Biochemist: What does the starting design look like, and how does it sit? Our target is the bacterial chemotaxis response regulator protein-glutamate methylesterase 2.

Target sequence: MKKVRVLIIDDSHVIRDVLTEILNSSPGIEVVGTAEDPLIAREMIKQLNPDVLTLDIEMPRMDGITFLRNLMRLRPMPVVMISALTESNAEVTLTALELGAVDFIAKPSGDTEEGMNDYAEEIIAKVITASKANFKKAE

Starting minibinder: SPLPYDLDLETARDVFKSFEKLYEKVVEVLKKAGKPGALEQLKRFEEIWNRFKKRFEEFFKKN

Modelled complex:
């Protein structure tokens, strides 16, 4: 059974650890790496050839939109955005959709056990769905 | 293809529905914030959404 291979791109080590735990809990998914910034992410994509990226749109050192735009030009592949959905990032989030992101996941807003279980199920489902997207190779 | 990727029909419906929910949430966030210029900002978001929606409508028409 072939697992979906995921690279997580987020500058927060806590978020990287939480997403790794959630995604690896699915028998259909394997987290093959995590990257704290876009420079590390580009090298890991080359070395690991993941099936899907999860991308934090709000990385402070380099904006996620610039990374996404360049990725979709040079090596188009499935990307699931992660966004807090605030007034300050609303336009950036919609821009990422237009650039070709396959889906998005809102960061959890609640601390309840029920909220975290729903979040885990949602992210797993969206990563699997995104892996089914067939991108045309750059020529 | 009108999309940057090819999807089977069921998957495309799921993705479109997810993005429709995103658009609705963004509109809600902007309206609640109530900042000056919110109407212009909402109009820009509607234009982005309409372009995206048109791409999916073309995809569904061909499939």
């Amino acid at each position: 059974m072939k697992k979906v291979r995921v690279l997580i791109i987020d500058d927060s080590h806590v978020i990287r650890d939480v997403l790794t735990e959630i995604l690896n809990s699915s028998p259909g998914i394997e987290v093959v790496g995590t990257a704290e910034d876009p420079l590390i992410a580009r090298e890991m994509i080359k070395q690991l050839n993941p099936d899907v990226l999860t991308l934090d749109i709000e990385m402070p050192r380099m904006d996620g939109i610039t990374f996404l735009r360049n990725l979709m030009r040079l090596r188009p592949m499935p990307v699931v955005m992660i966004s807090a959905l605030t007034e300050s990032n609303a336009e950036v989030t919609l821009t990422a959709l237009e650039l070709g992101a396959v889906d998005f996941i809102a960061k959890p807003s609640g601390d309840t056990e029920e909220g975290m279980n729903d979040y885990a199920e949602e992210i797993i489902a969206k990563v699997i769905t995104a892996s089914k997207a067939n991108f045309k190779k750059a020529e | 293809s009108p999309l940057p990727y090819d999807l089977d029909l069921e998957t495309a419906r799921d993705v479109f529905k997810s993005f429709e929910k995103l658009y609705e949430k963004v509109v809600e966030v902007l309206k609640k914030a109530g900042k000056p210029g919110a109407l212009e900002q909402l109009k820009r978001f509607e234009e982005i959404w309409n372009r995206f929606k048109k791409r999916f409508e073309e995809f569904f028409k061909k499939n």

Structural biologist: The structures and binding effects here are all computed predictions, not experimental measurements. The binder has 63 residues, so any higher number belongs to the target. Its two helices lie against the target helix carrying Ala90, Leu94 and Leu97. Around that nonpolar patch, binder Lys35, Arg44 and Arg51 form salt bridges with Glu87, Glu91 and Glu98, while the N-terminal loop runs along Ala133 to Phe135.

Biochemist: What does D14E do in the first helix?

Structural biologist: Predicted affinity stays about level. Binder Asp14 has no lasting contact, whereas glutamate, one carbon longer, reaches target Thr129 with a hydrogen bond. That bond may be little better than the ones water offers. The starting design remains the current lead.

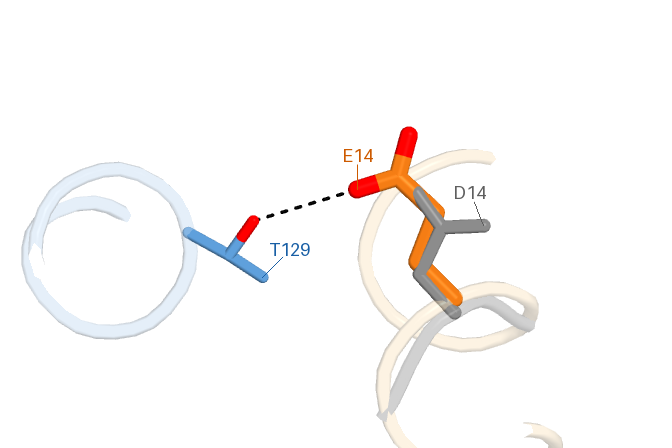
D14E near target Thr129, with the old side chain gray, the new one orange and target residues blue. Here and below, any dashes link polar atoms that lie close in one sampled model; the text follows the consensus of the predictions, so the two can differ.

Biochemist: And F19M, further along that helix?

Structural biologist: It is predicted to be tolerated, without a gain, and is set aside. Phe19 rests against target Leu97, Val102 and Asp103. Flexible methionine keeps Leu97 and Asp103, suggesting that the ring is dispensable.

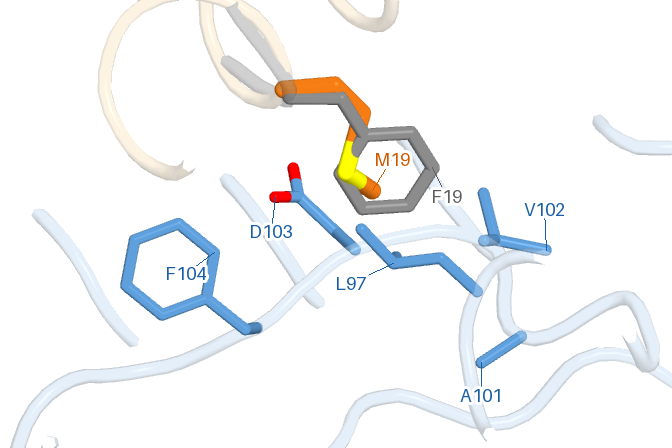
F19M beside target Leu97, Val102 and Asp103.

Biochemist: How about L22Y, one turn on?

Structural biologist: Predicted binding hardly moves, so leucine stays. Both side chains touch target Leu85, Thr93 and Phe104. Tyrosine adds a hydrogen bond to Thr93 but gives up Leu97, possibly an even trade.

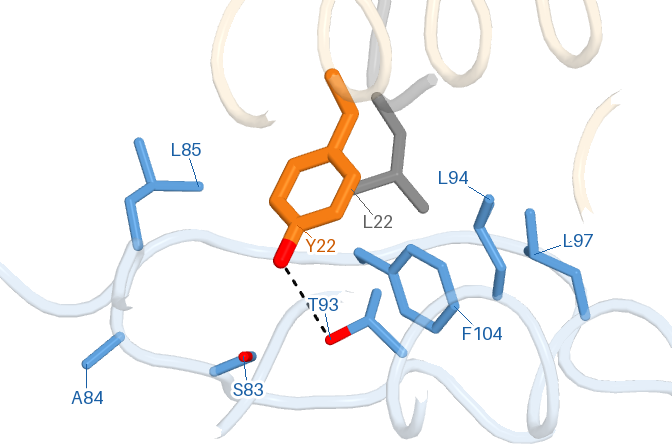
L22Y among target Leu85, Thr93, Leu97 and Phe104.

Biochemist: What happens with F45L in the second helix?

Structural biologist: Predicted affinity rises, and this mutant becomes the current lead. Leucine meets target Ala90, Glu91 and Leu94 just as phenylalanine does, but the binder shifts. Its Tyr5 leaves Val102 and Ala133 for Met72, and its Asp6 loses a backbone hydrogen bond to Asn134. Leucine may let the helices settle differently, though its own contacts don't explain the gain.

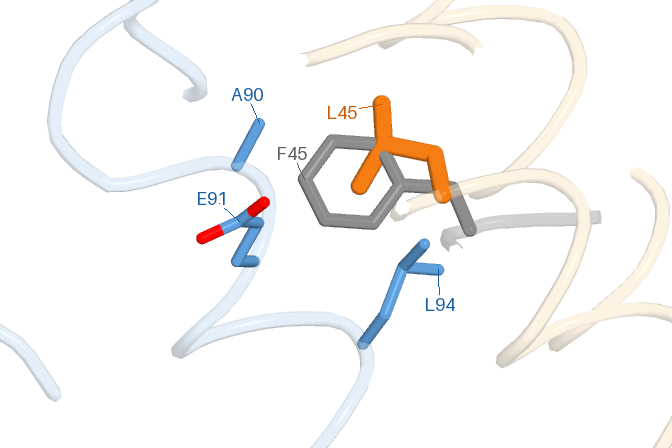
F45L against target Ala90, Glu91 and Leu94.

Biochemist: On that background, what does F19Q do?

Structural biologist: It is predicted to strengthen binding and is carried forward. In the shifted binder, Phe19 lies against target Leu94, Leu97 and Glu98. Glutamine keeps Leu97 and hydrogen-bonds to the backbone of Val102, while binder Tyr5 returns to Val102 and Ala133. A slender chain ending in an amide plausibly suits this border between nonpolar surface and exposed backbone.

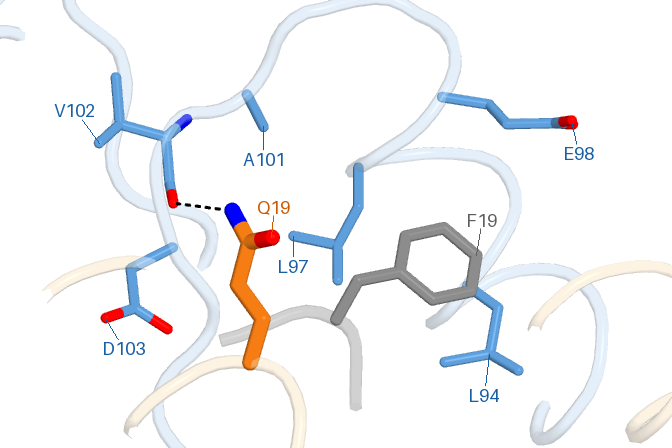
F19Q with target Leu94, Leu97, Glu98 and Val102.

Biochemist: What about L7Y+Q19Y?

Structural biologist: Predicted affinity falls, so neither change stays. Tyr19 loses the bond to target Val102 and takes up phenylalanine's former contacts with Leu94, Leu97 and Glu98. In the loop, residue 7 trades Ala133 for Phe135, and the binder repositions. The lost hydrogen bond could matter, but the two changes cannot be separated.

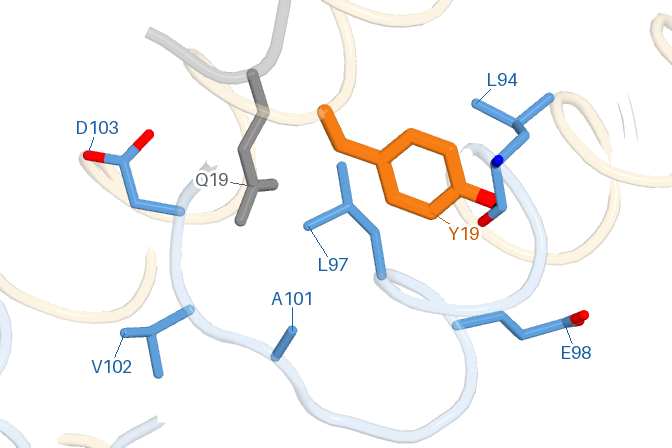
Q19Y near target Leu94, Leu97, Glu98 and Val102.

Biochemist: How does F52I fare in the second helix?

Structural biologist: It is predicted to strengthen binding greatly and joins the current lead. Both residues touch target Leu97 and Glu98, so no new partner accounts for this. Perhaps the rigid ring fits awkwardly against the target helix and a smaller side chain relieves that.

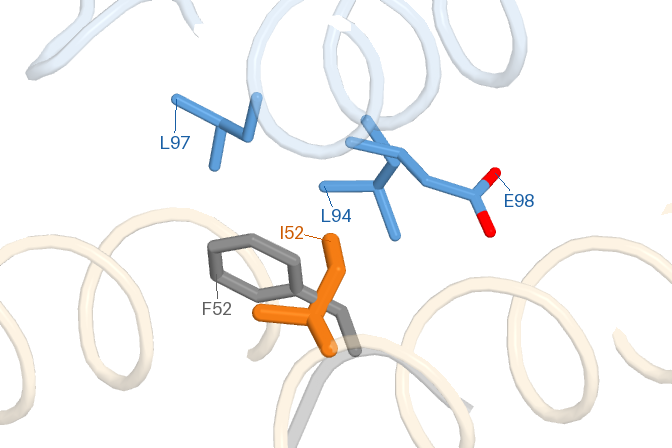
F52I facing target Leu94, Leu97 and Glu98.

Biochemist: And I48Y+R55E, on either side of it?

Structural biologist: That pair is predicted to be severely damaging and is dropped. Tyr48 retains isoleucine's contacts with target Leu94 and Glu98 and adds Leu97. Arg55 donates a hydrogen bond to the Glu98 backbone, whereas Glu55 finds no stable partner and brings negative charge toward an acidic surface. Repulsion, the lost bond or crowding by tyrosine could each contribute.

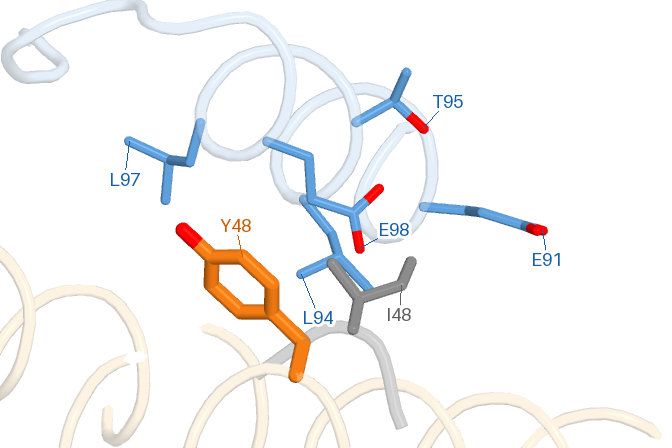
I48Y over target Leu94, Leu97 and Glu98.

Biochemist: What does L45I do?

Structural biologist: Predicted affinity is essentially unchanged, and Leu45 stays. Isoleucine covers the same target residues, Ala90, Glu91 and Leu94, so the position of the side-chain branch seems to matter little.

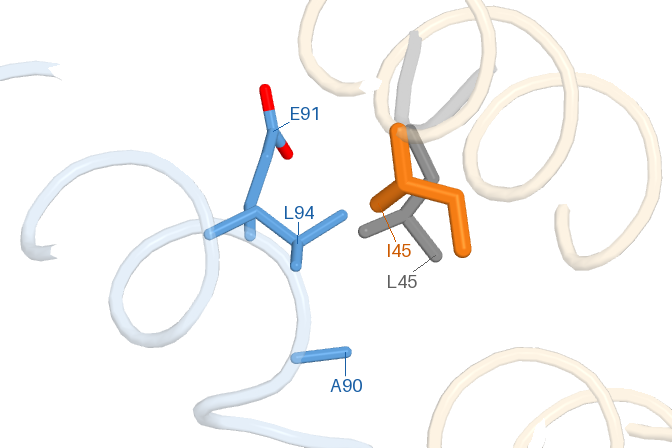
L45I beside target Ala90, Glu91 and Leu94.

Biochemist: How about Q19R+A33L, both in the first helix?

Structural biologist: Predicted affinity falls sharply, and the current lead stands. Arg19 keeps glutamine's contacts with target Leu97 and Val102 and adds a hydrogen bond to the Ala101 backbone. Leu33, like alanine, touches Glu87. However, binder Val15 loses Val102, and Leu22 moves from Leu97 to Leu94. The larger side chains may disturb neighboring packing, though neither can be blamed alone.

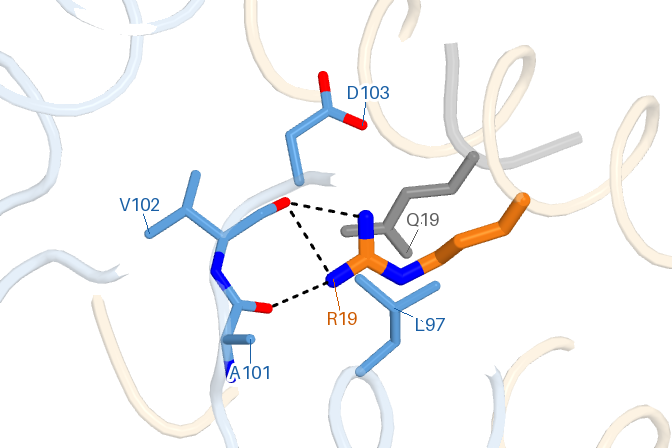
Q19R with target Leu97, Ala101 and Val102.

Biochemist: And Q19W+L45W, one in each helix?

Structural biologist: This mutant is predicted to weaken binding greatly and is not kept. Trp19 still touches target Leu97 and bonds to the Val102 backbone, and Trp45 keeps leucine's partners. Elsewhere, binder Tyr5 loses Gly100, Val15 loses Val102 and Leu30 loses Glu87. Some other contacts form, but one or both bulky rings probably spoil the overall fit.

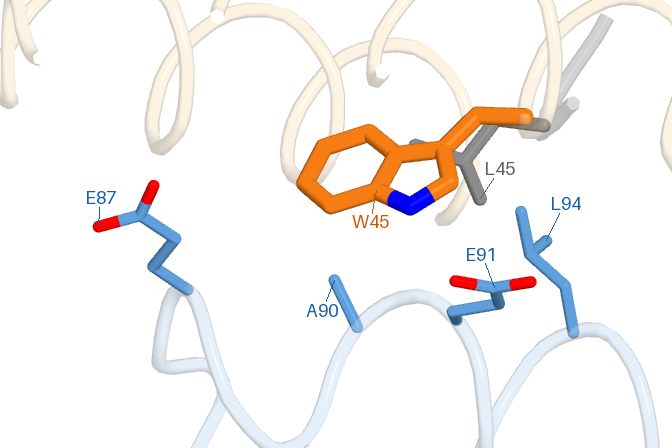
L45W near target Glu87, Ala90, Glu91 and Leu94.

Biochemist: What comes of L22T+L30V in the first helix?

Structural biologist: The pair is predicted to be advantageous, and both changes are retained. Thr22 keeps target Leu97 and Phe104 but releases Leu85 and Thr93, while Val30 keeps Glu87 and releases Ala90. Meanwhile, binder Gln41 gains a hydrogen bond to Glu91, Ile48 reaches that same glutamate, and Val29 meets Glu87. Shorter side chains may let their neighbors approach, although the credit belongs to the pair.

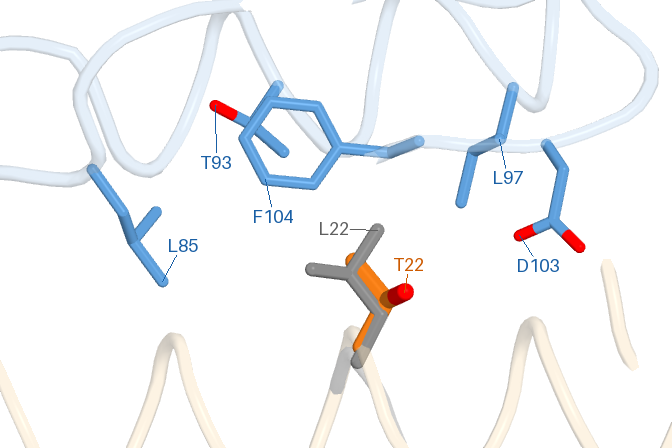
L22T among target Leu85, Thr93, Leu97 and Phe104.

Biochemist: What about K35R, between the helices?

Structural biologist: It is predicted to be neutral, so lysine stays. Either side chain lies against target Glu87 and forms a salt bridge, which suggests that either positive group serves.

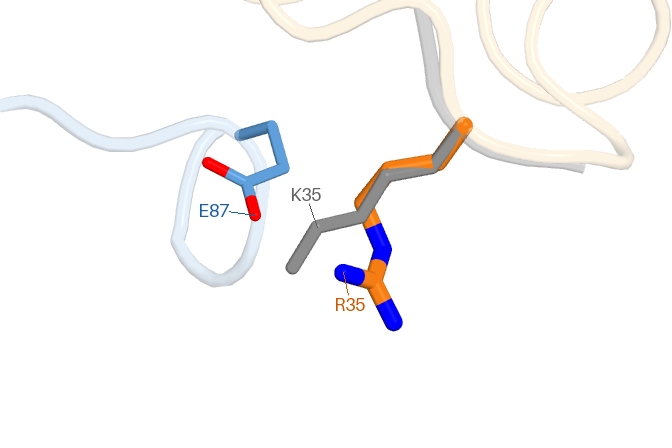
K35R next to target Glu87.

Biochemist: How does I52N compare?

Structural biologist: Predicted affinity holds about steady, and Ile52 remains. Asparagine only grazes target Leu97 and Glu98, where isoleucine sits against them. The earlier gain at this position therefore probably owes more to removing phenylalanine than to isoleucine's hydrophobic contacts.

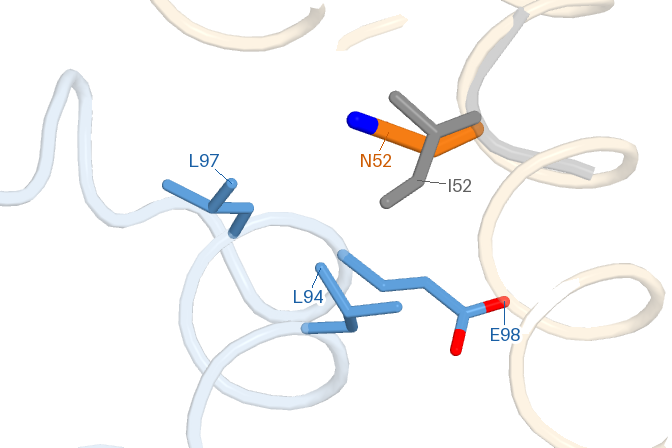
I52N facing target Leu94, Leu97 and Glu98.

Biochemist: And T11E, early in the first helix?

Structural biologist: There is no appreciable change in predicted binding, so it is left out. Threonine already touches target Lys132, and glutamate adds a salt bridge. The cost of drawing both charges out of water may cancel their attraction.

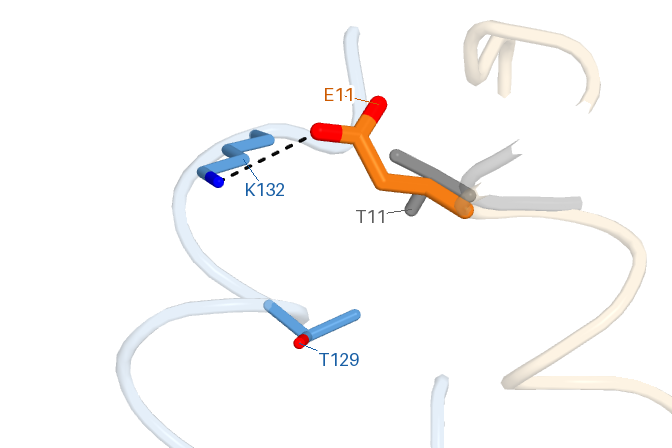
T11E near target Thr129 and Lys132.

Biochemist: What does Q41V do in the second helix?

Structural biologist: It is predicted to be tolerated, though it doesn't displace the current lead. Gln41 hydrogen-bonds to target Glu91 and the Glu87 backbone, while valine makes no persistent contact. Those bonds seem dispensable, or are offset as binder Arg44 and Ile48 settle against Glu91 and Glu98, respectively.

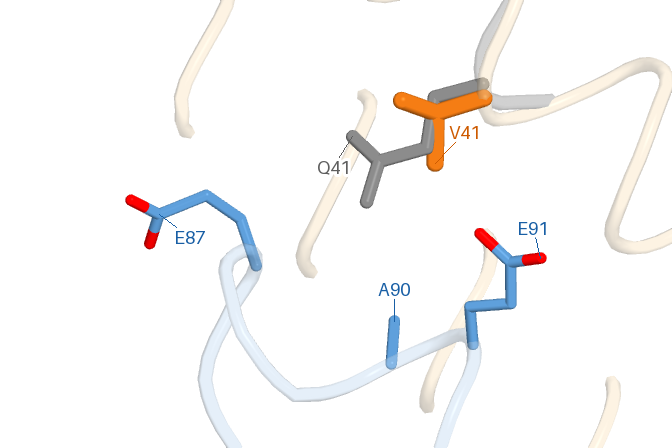
Q41V beside target Glu87, Ala90 and Glu91.

Biochemist: How about D6Y+L45Y?

Structural biologist: Predicted affinity is much the same, and neither change is adopted. Tyr6 preserves the backbone bond to target Asn134 and adds packing against Asn134 and Phe135, but binder Pro4 and Tyr5 lose Gly100. Tyr45 meets the same residues as leucine. Unless the changes offset each other, position 45 can accommodate a ring, so size alone is an incomplete explanation there.

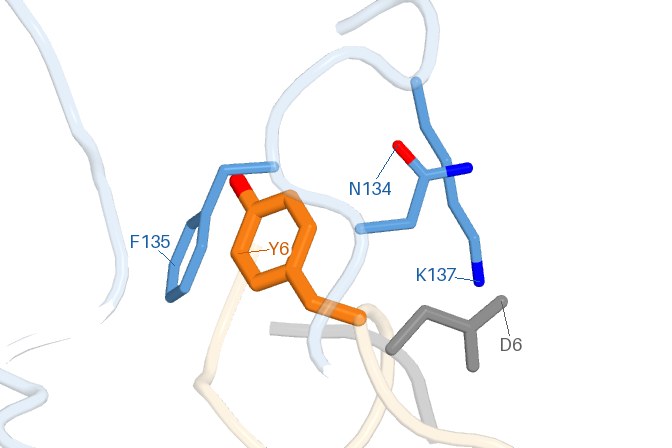
D6Y alongside target Asn134, Phe135 and Lys137.

Biochemist: Which design comes out best overall?

Structural biologist: The one carrying F19Q+L22T+L30V+F45L+F52I. It is predicted to bind far more strongly than the start, and its interface is modelled with confidence.

Final sequence: SPLPYDLDLETARDVFKSQEKTYEKVVEVVKKAGKPGALEQLKRLEEIWNRIKKRFEEFFKKN

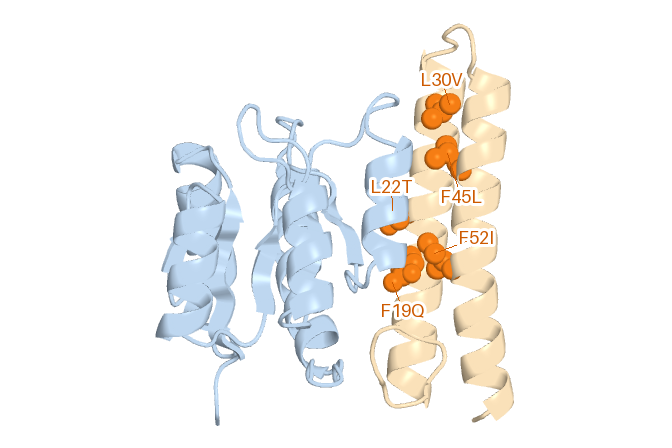
The final complex, with the target pale blue, the binder pale orange and side chains that differ from the start as orange spheres.

Biochemist: So what does this target want from a binder?

Structural biologist: The predictions favor moderately sized side chains over target Ala90, Leu94 and Leu97. That means leucine or isoleucine at binder position 45, isoleucine retained at 48, something smaller than phenylalanine at 52, and Thr22 together with Val30. At 19 they favor glutamine, which both touches Leu97 and bonds to the Val102 backbone.

Around that core, the favored design keeps positive residues at 35, 44, 51 and 55 facing target Glu87, Glu91 and Glu98. Binder Ser18 hydrogen-bonds to Asp103 and Lys126, and the loop around Tyr5 lies along Ala133 to Phe135. Extra polar contacts from positions 11 and 14 bring no predicted gain.

The combinations to avoid, according to the predictions, are Tyr48 with Glu55, tryptophans at both 19 and 45, Arg19 with Leu33 and, less severely, tyrosines at both 7 and 19. Overall, they favor a comfortable fit along the helices over added bulk or additional contacts.